# Designing a minibinder against a glutathione S-transferase-like protein

The target is a glutathione S-transferase-like protein from Alphaproteobacteria.

Target sequence: MDWAQTALQPAFLTGVFWGGYRTPKAQRDAAAVARALELTAQSLAQVDACLADRPFVGGQTLSLADIAIGTHLYRYFELEIERPALSRLQAWYDRLQDRPAYREHVMVPFGELEGRLAF

Starting minibinder, 66 residues: SAREEDEALEAFLGILGSPAYTLSEVHSLARFAIDLYREQGGPEAARRIRAIERQVRRVERERARQ

In silico complex, binder last:
């Protein structure tokens, strides 16, 4: 759980999504975004490794940890970015998408946020 | 265990309070977690749902002050 706040959230939500998608294109720091993409890939590789012996991050069934971490996957896979090949992570994302609650609450189009830091 | 689940809930409530999430994202996380607990049912699930709902209202009030 703390893992979502301390590693993945700063790298992906703040670094990649805010810095590389929500920030207006002319204002983006390309080097900072590239670093954030690298850190995101490293964090997700750790999630992939965690899934070697379990179908969900929390174990045999979906848990709050899966919600906290998995909320980032829709945006991660929809962005036009290079991604490492992480087969267990991909299978986990497929399992999350089988749940109506994930489709309803996480898989929300975000095109209105492109280049937009304010609401 | 119940202790482990309550520790996980406390961590999740902290995540909902993070300023890194938009209010819409807070609502989405909360509704997903509430749906998870509704599937489980029972008085412990109901208590945890109420804790999530209280945290969401707290976050809403904080964002309205800004």
């Amino acid at each position: 759980m703390d893992w979502a706040q301390t590693a993945l959230q700063p790298a992906f939500l703040t670094g990649v999504f805010w810095g590389g998608y929500r920030t207006p294109k002319a204002q983006r720091d390309a080097a900072a975004v590239a670093r954030a993409l690298e850190l995101t890939a490293q964090s997700l590789a750790q999630v992939d490794a965690c899934l070697a012996d379990r179908p969900f991050v929390g174990g045999q069934t979906l848990s709050l940890a899966d919600i906290a971490i998995g909320t980032h996957l829709y945006r991660y896979f929809e962005l036009e970015i290079e991604r490492p090949a992480l087969s267990r992570l991909q299978a986990w994302y497929d399992r999350l998408q089988d749940r109506p609650a994930y489709r309803e609450h996480v898989m929300v189009p975000f095109g209105e946020l492109e280049g937009r830091l304010a609401f | 265990s119940a202790r482990e689940e309550d520790e996980a809930l406390e961590a999740f409530l902290g995540i909902l309070g993070s300023p890194a999430y938009t209010l819409s994202e807070v609502h989405s996380l909360a509704r997903f977690a509430i749906d998870l607990y509704r599937e489980q049912g029972g008085p412990e699930a109901a208590r945890r749902i109420r804790a999530i709902e209280r945290q969401v209202r707290r976050v809403e009030r904080e964002r309205a002050r800004q």

Every structure and outcome below comes from computational prediction, and no binding has been measured.

## The second helix and the loop before it

The first mutant, Ser28Tyr in the binder's second helix, ranks worse than the starting design. The serine donates a hydrogen bond to the backbone of target His105, whereas the tyrosine lies against His105 and Val108 without making that bond. Binder Ala20, Leu29 and Asp35 also lose contacts, suggesting that the bulky ring disturbs the fit beyond its own site.

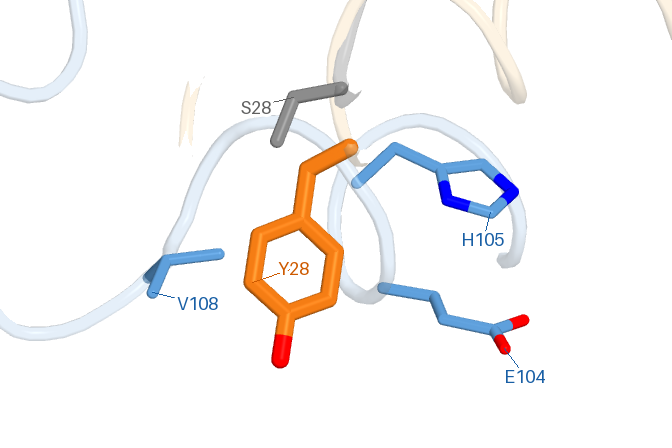
Ser28Tyr near target Glu104, His105 and Val108, with the old side chain in gray, the new one in orange and target residues in blue. Here and below, any dashes link polar atoms that lie close in one sampled model; the text follows the consensus of the predictions, so the two can differ.

Combining Glu4Ser, Ala20Asp, Tyr37Phe and Arg48Phe also gives a lower ranking, so the starting design remains the running best. Binder positions 4 and 48 make no lasting contact with the target in either form, and Phe37 meets target Leu64 just as the tyrosine does. In the loop, Asp20 trades the alanine's contact with target Gln9 for contact with Leu13 and a hydrogen bond to Thr14. The loss cannot be assigned to any one mutation.

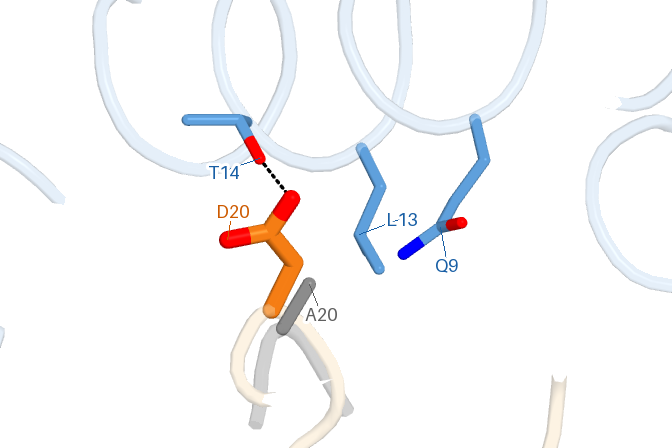
Ala20Asp with target Gln9, Leu13 and Thr14.

Leu36His, in the second helix, ranks higher and becomes the running best. Histidine touches the same target residues as leucine, Leu62, Ser63 and Ile67, but the binder shifts its position. In the first helix, Ala8 now meets target Leu64 and Ala65, and Glu7 approaches the similarly charged target Asp2. Binder Ile15 leaves target Gln5, while Ala20 and Tyr21 leave target Gln9. The gain may come from this reseating of the binder around a flatter, more polar side chain.

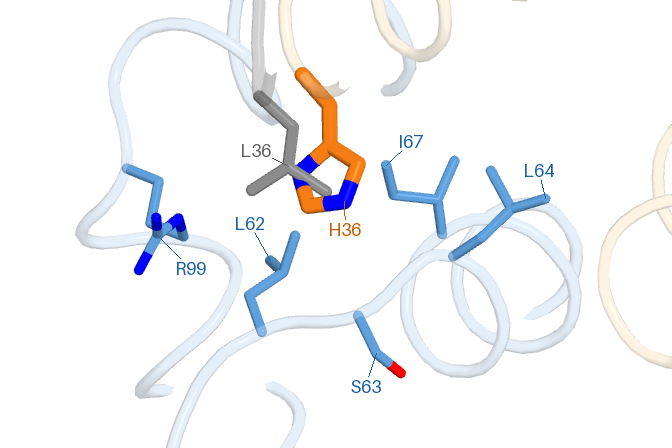
Leu36His among target Leu62, Ser63, Leu64, Ile67 and Arg99.

Made alone on this new background, Ala20Asp ranks worse. The alanine rests against target Leu13, and its backbone forms a hydrogen bond to target Arg75. The aspartate only grazes target Gln9, Leu13, Thr14 and Trp18, and binder Thr22 loses contact with target Leu113. In this loop, the carboxylate appears to disturb the fit without finding a charged partner.

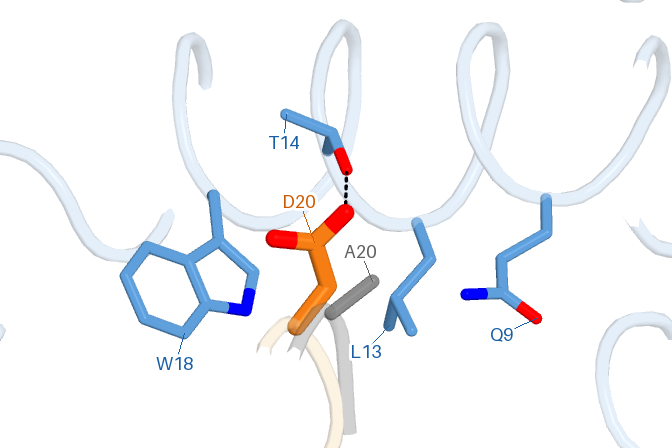
Ala20Asp near target Gln9, Leu13, Thr14 and Trp18, with the old binder overlaid on the new pose.

## The surface around target Ile67, Thr71 and Val106

With Leu29Arg, the design ranks below the running best. Binder Leu29 lies against target Thr71 and Val106. Arginine keeps the threonine contact but loses the valine, and it brings a positive charge close to target Arg75. Binder Ser28 also loses a hydrogen bond to target His105. Both reduced hydrophobic contact and charge repulsion probably contribute.

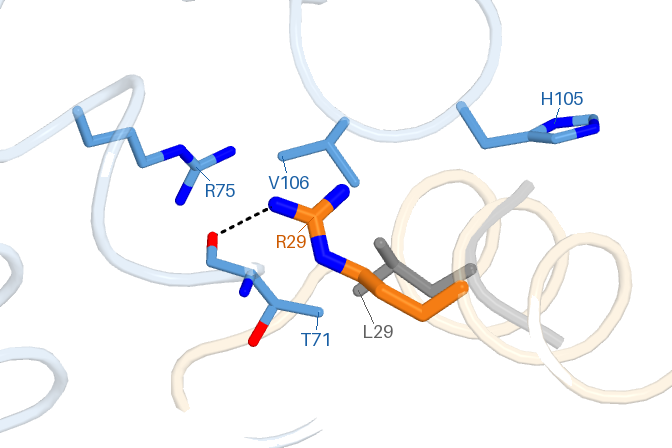
Leu29Arg with target Thr71, Arg75, His105 and Val106.

The Phe32Tyr mutant ranks better and is carried forward together with His36. Both rings sit against target Ile67, Ala101, Tyr102, His105 and Val106. Tyrosine preserves the broad aromatic face and adds a hydroxyl, which might suit a site with some polar groups. No new hydrogen bond appears, however, and the contacts do not explain the gain.

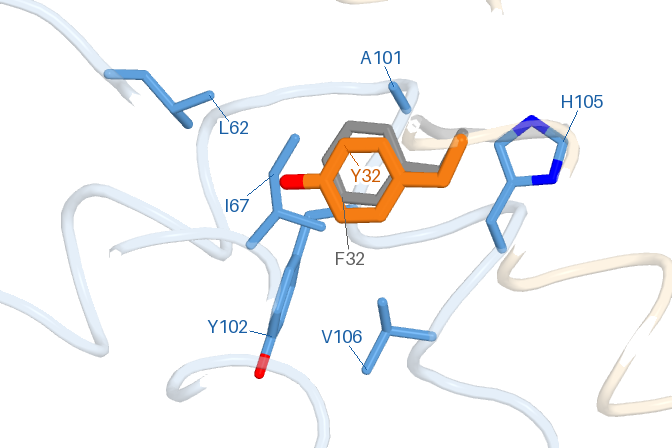
Phe32Tyr among target Leu62, Ile67, Ala101, Tyr102, His105 and Val106.

Leu29Ser ranks far worse. The short serine scarcely reaches target Thr71 and loses Val106 altogether. Binder Tyr21 and Ser28 also lose their hydrogen bonds to the backbone of target Thr71 and His105, respectively. Since both arginine and serine give up the valine contact, position 29 seems to need a hydrophobic side chain large enough to span Thr71 and Val106.

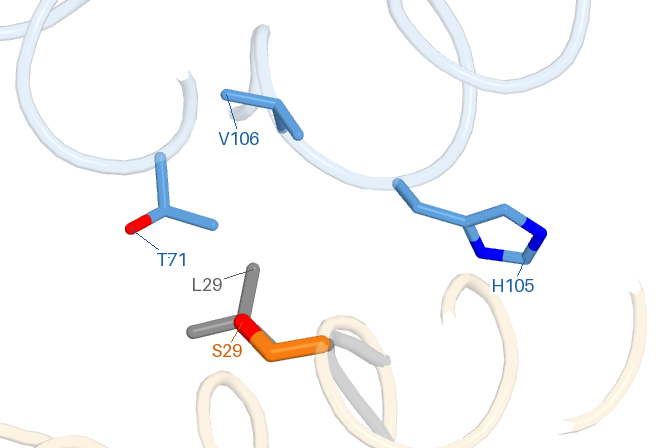
Leu29Ser with target Thr71, His105 and Val106.

## The first helix and its neighbors

Glu7Asn leaves the ranking about the same, and the running best keeps its glutamate. Asparagine replaces a close approach between negative charges with a hydrogen bond and direct contact to target Asp2. Elsewhere, the backbone of binder Ala20 loses a hydrogen bond to target Arg22. Relieving a charge repulsion need not improve the design as a whole.

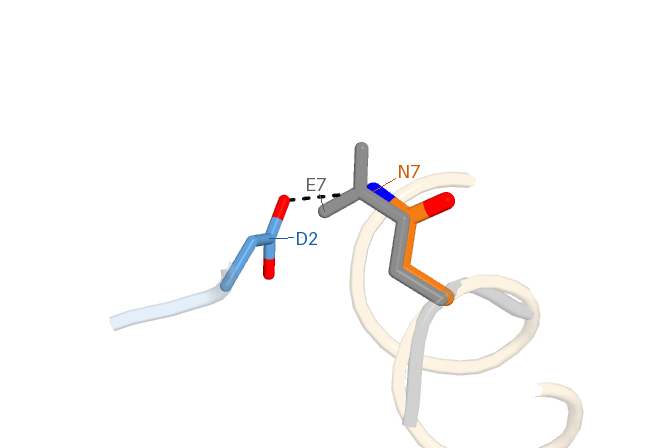
Glu7Asn beside target Asp2.

A mutant carrying Gly14Lys, Tyr32Phe, His36Leu and Gln55Glu ranks far lower. Lys14 retains the backbone hydrogen bond to target Gln9, and position 55 stays off the interface. Phe32 keeps the tyrosine's neighbors, while Leu36 adds target Leu64 to those of the histidine. Binder Tyr21, however, loses its bond to the backbone of target Thr71, and Leu29 separates from target Val106. Undoing both earlier gains is a plausible cause, although the other mutations may contribute.

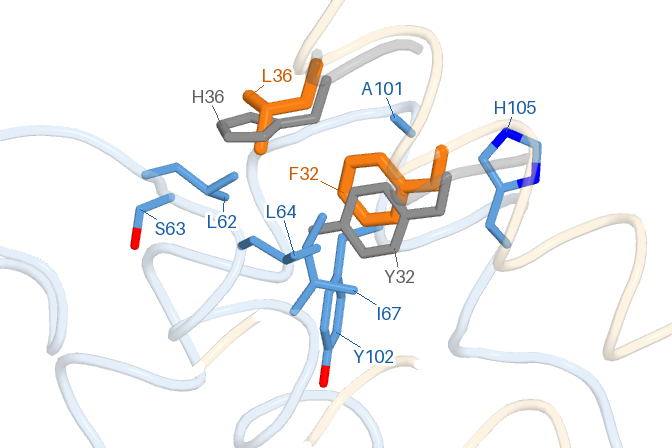
Tyr32Phe and His36Leu with target Leu62, Ser63, Leu64, Ile67, Ala101, Tyr102 and His105.

Ile15Thr lowers the ranking. The isoleucine reaches from the first helix to target Ala68 and His72, whereas the smaller, more polar threonine only brushes target Gln9. Nearby, binder Gly14 loses its backbone bond to Gln9, and Pro19 loses contact with target Trp18 and Arg22. The isoleucine's hydrophobic bulk probably helps hold the helix and the following loop in place.

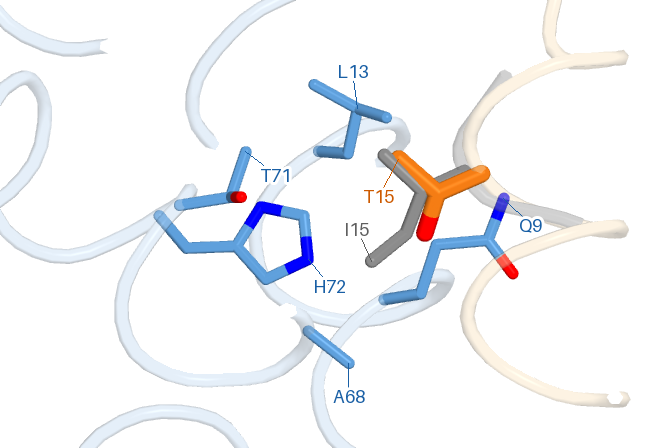
Ile15Thr with target Gln9, Leu13, Ala68, Thr71 and His72.

Glu7Tyr ranks level with the running best and is not kept. The tyrosine lies against target Asp2 and forms hydrogen bonds to its backbone and to target Thr6. Acidic, amide and aromatic side chains all fare similarly at binder position 7, which suggests that contacts here matter little.

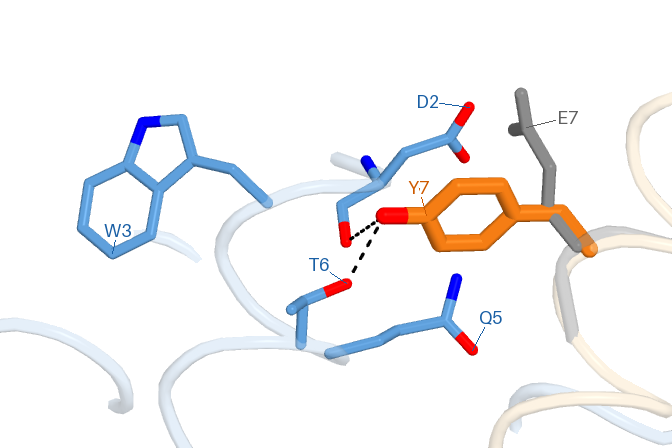
Glu7Tyr beside target Asp2, Trp3, Gln5 and Thr6.

## The sites facing target His105 and Arg75

The ranking falls sharply with Tyr32Thr. Threonine retains contact with target Ile67 but cannot reach Ala101, Tyr102, His105 or Val106, and binder Ala8, Gly14 and Ile15 lose contacts too. Binder Tyr21 gains a hydrogen bond to target His72, and Glu39 a salt bridge with target Arg99, yet these evidently do not compensate. The large ring at position 32 appears to anchor the interface.

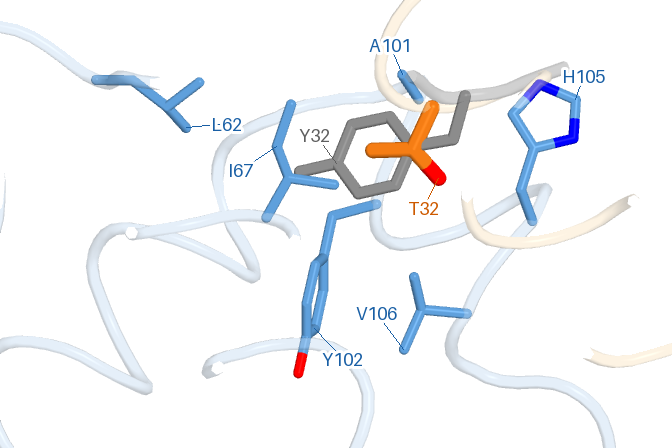
Tyr32Thr among target Leu62, Ile67, Ala101, Tyr102, His105 and Val106.

Together, Glu5Lys, Leu9Val, Leu29Glu and Tyr32Lys rank far worse. In the running best, binder Glu5 skims target Ser63 and Leu64, Leu9 rests on Leu64, and Leu29 and Tyr32 cover the surface around target Val106. The mutant cannot be placed reliably on the target, so its contacts are unknown. Charges at positions 29 and 32 probably suit this largely hydrophobic surface poorly, but their effects are not isolated.

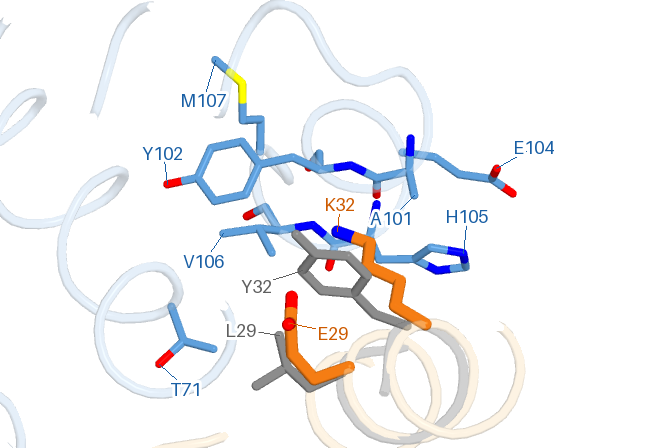
Tyr32Lys and Leu29Glu overlaid on the earlier design's pose, near target Thr71, Ala101, Tyr102, His105 and Val106.

The combination of Tyr32Phe, His36Leu, Gln40Leu and Pro43Glu ranks much lower as well. Positions 32 and 36 keep their target neighbors, and positions 40 and 43 have no persistent ones before or after. Again binder Tyr21 loses its bond to target Thr71 and Leu29 loses target Val106, while Ser28 gives up a bond to target His105. This repeated pattern suggests that Tyr32 and His36 help position the residues around them, though neither mutant tests the pair alone.

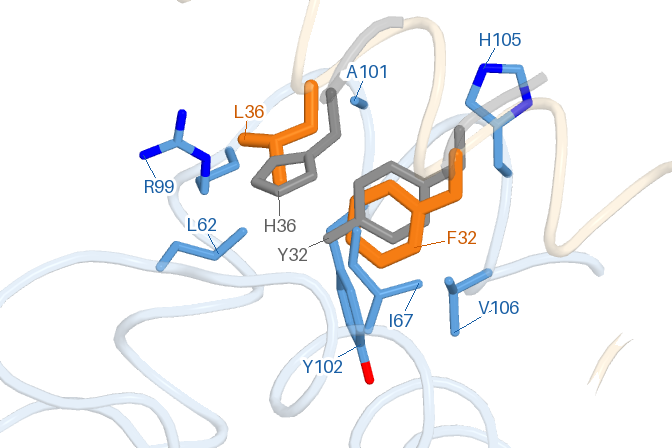
Tyr32Phe and His36Leu with target Leu62, Ile67, Arg99, Ala101, Tyr102, His105 and Val106.

Tyr21Glu makes little difference to the ranking, so the tyrosine stays. Its ring lies against target Leu13 and Arg75, and it forms a hydrogen bond to the backbone of target Thr71. Glutamate keeps the Leu13 contact and makes a salt bridge with Arg75. The charge pair may offset the lost ring and hydrogen bond, showing two ways a binder can meet an arginine.

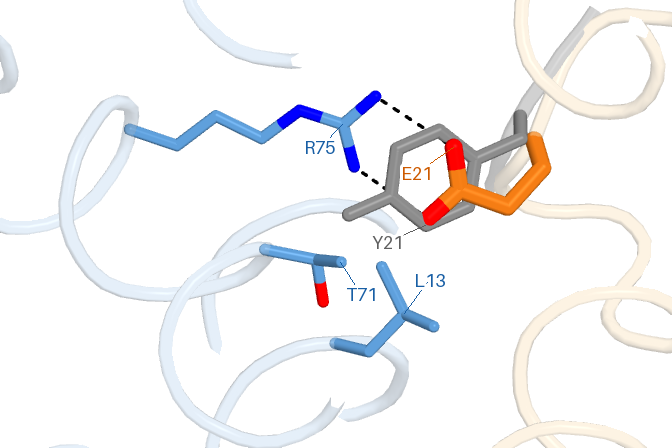
Tyr21Glu with target Leu13, Thr71 and Arg75.

Gly14Gln, His27Arg, Tyr32Trp and His36Leu, made together, rank worse. Gln14 keeps the backbone bond to target Gln9, and position 27 remains clear of the target. The larger Trp32 adds target Leu62 to the tyrosine's contacts, but Leu36 no longer reaches target Ile67. Binder Ala20, Tyr21 and Ser28 each lose a hydrogen bond. The indole may displace its neighbors, although tryptophan cannot be judged separately from the other mutations.

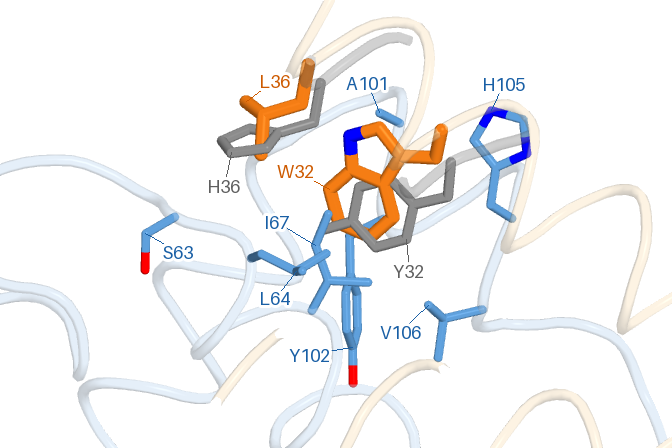
Tyr32Trp and His36Leu with target Ser63, Leu64, Ile67, Ala101, Tyr102, His105 and Val106.

## The edge by target Leu64 and the binder loop

Glu5Arg ranks below the running best. The glutamate makes only glancing contact with target Ser63 and Leu64, and the arginine makes no consistent contact at all. So small a change in contacts does not explain the result.

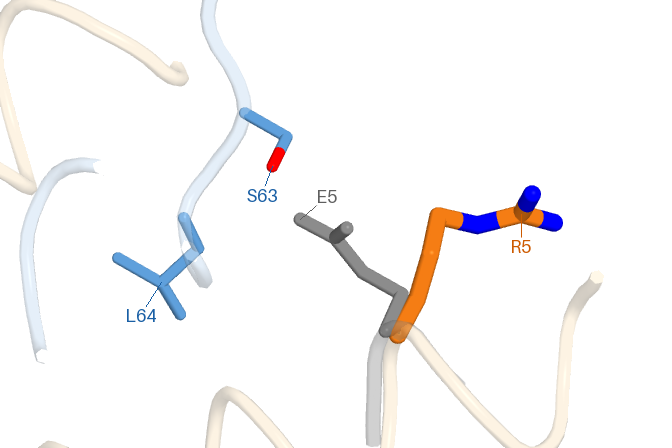
Glu5Arg near target Ser63 and Leu64.

The mutant with Gly14Gln, Ala20Asp, Tyr21Phe and Glu25Gln ranks higher and becomes the running best. Gln14 only brushes target Gln9, losing the backbone bond. Asp20 lies against target Leu13 and Phe17, keeps the backbone bond to Arg75, and replaces a backbone bond to Arg22 with a salt bridge. Phe21 gives up the hydrogen bond to target Thr71 but rests against it, as well as Leu13 and Arg75. Gln25 exchanges a salt bridge with target Arg75 for a hydrogen bond, and binder Ile15 gains contact with Thr71.

Ala20Asp ranked worse alone on an earlier background, where it formed no salt bridge. Its new surroundings may let it reach target Arg22, but the gain can be credited only to the mutations as a group.

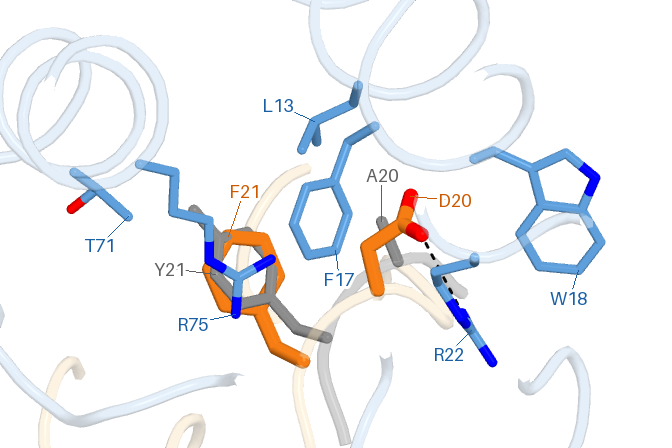
Ala20Asp and Tyr21Phe among target Leu13, Phe17, Trp18, Arg22, Thr71 and Arg75.

## What the target asks of a binder

The best design overall carries Gly14Gln, Ala20Asp, Tyr21Phe, Glu25Gln, Phe32Tyr and Leu36His. It ranks far better than the starting design, and its interface is predicted with confidence.

Final sequence: SAREEDEALEAFLQILGSPDFTLSQVHSLARYAIDHYREQGGPEAARRIRAIERQVRRVERERARQ

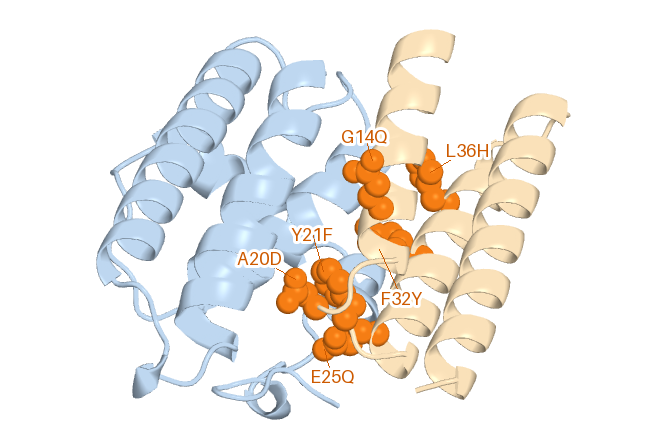
The whole final complex, with the target in pale blue, the binder in pale orange and side chains that differ from the start as orange spheres.

The predictions favor a second helix with an aromatic ring at position 32, preferably tyrosine, against target Ile67, Ala101, Tyr102, His105 and Val106. Around it they favor histidine over leucine at 36, a hydrophobic leucine at 29 spanning target Thr71 and Val106, and a small serine at 28 bonding to target His105. In the first helix, Ile15 is preferred to threonine against target Ala68 and His72. Binder Ala8, Leu9 and Phe12 cover target Leu64, although none was varied alone.

The loop allows more choice. Position 21 accepts a ring or a carboxylate beside target Arg75, and Asp20, paired with target Arg22, is favored only in the company of Gln14, Phe21 and Gln25. Position 7 tolerates varied chemistry without gain. The predictions weigh against small polar replacements at binder positions 15, 29 and 32, a bulky ring at 28, arginine at 5, and a positive charge at 29, where it would face target Arg75.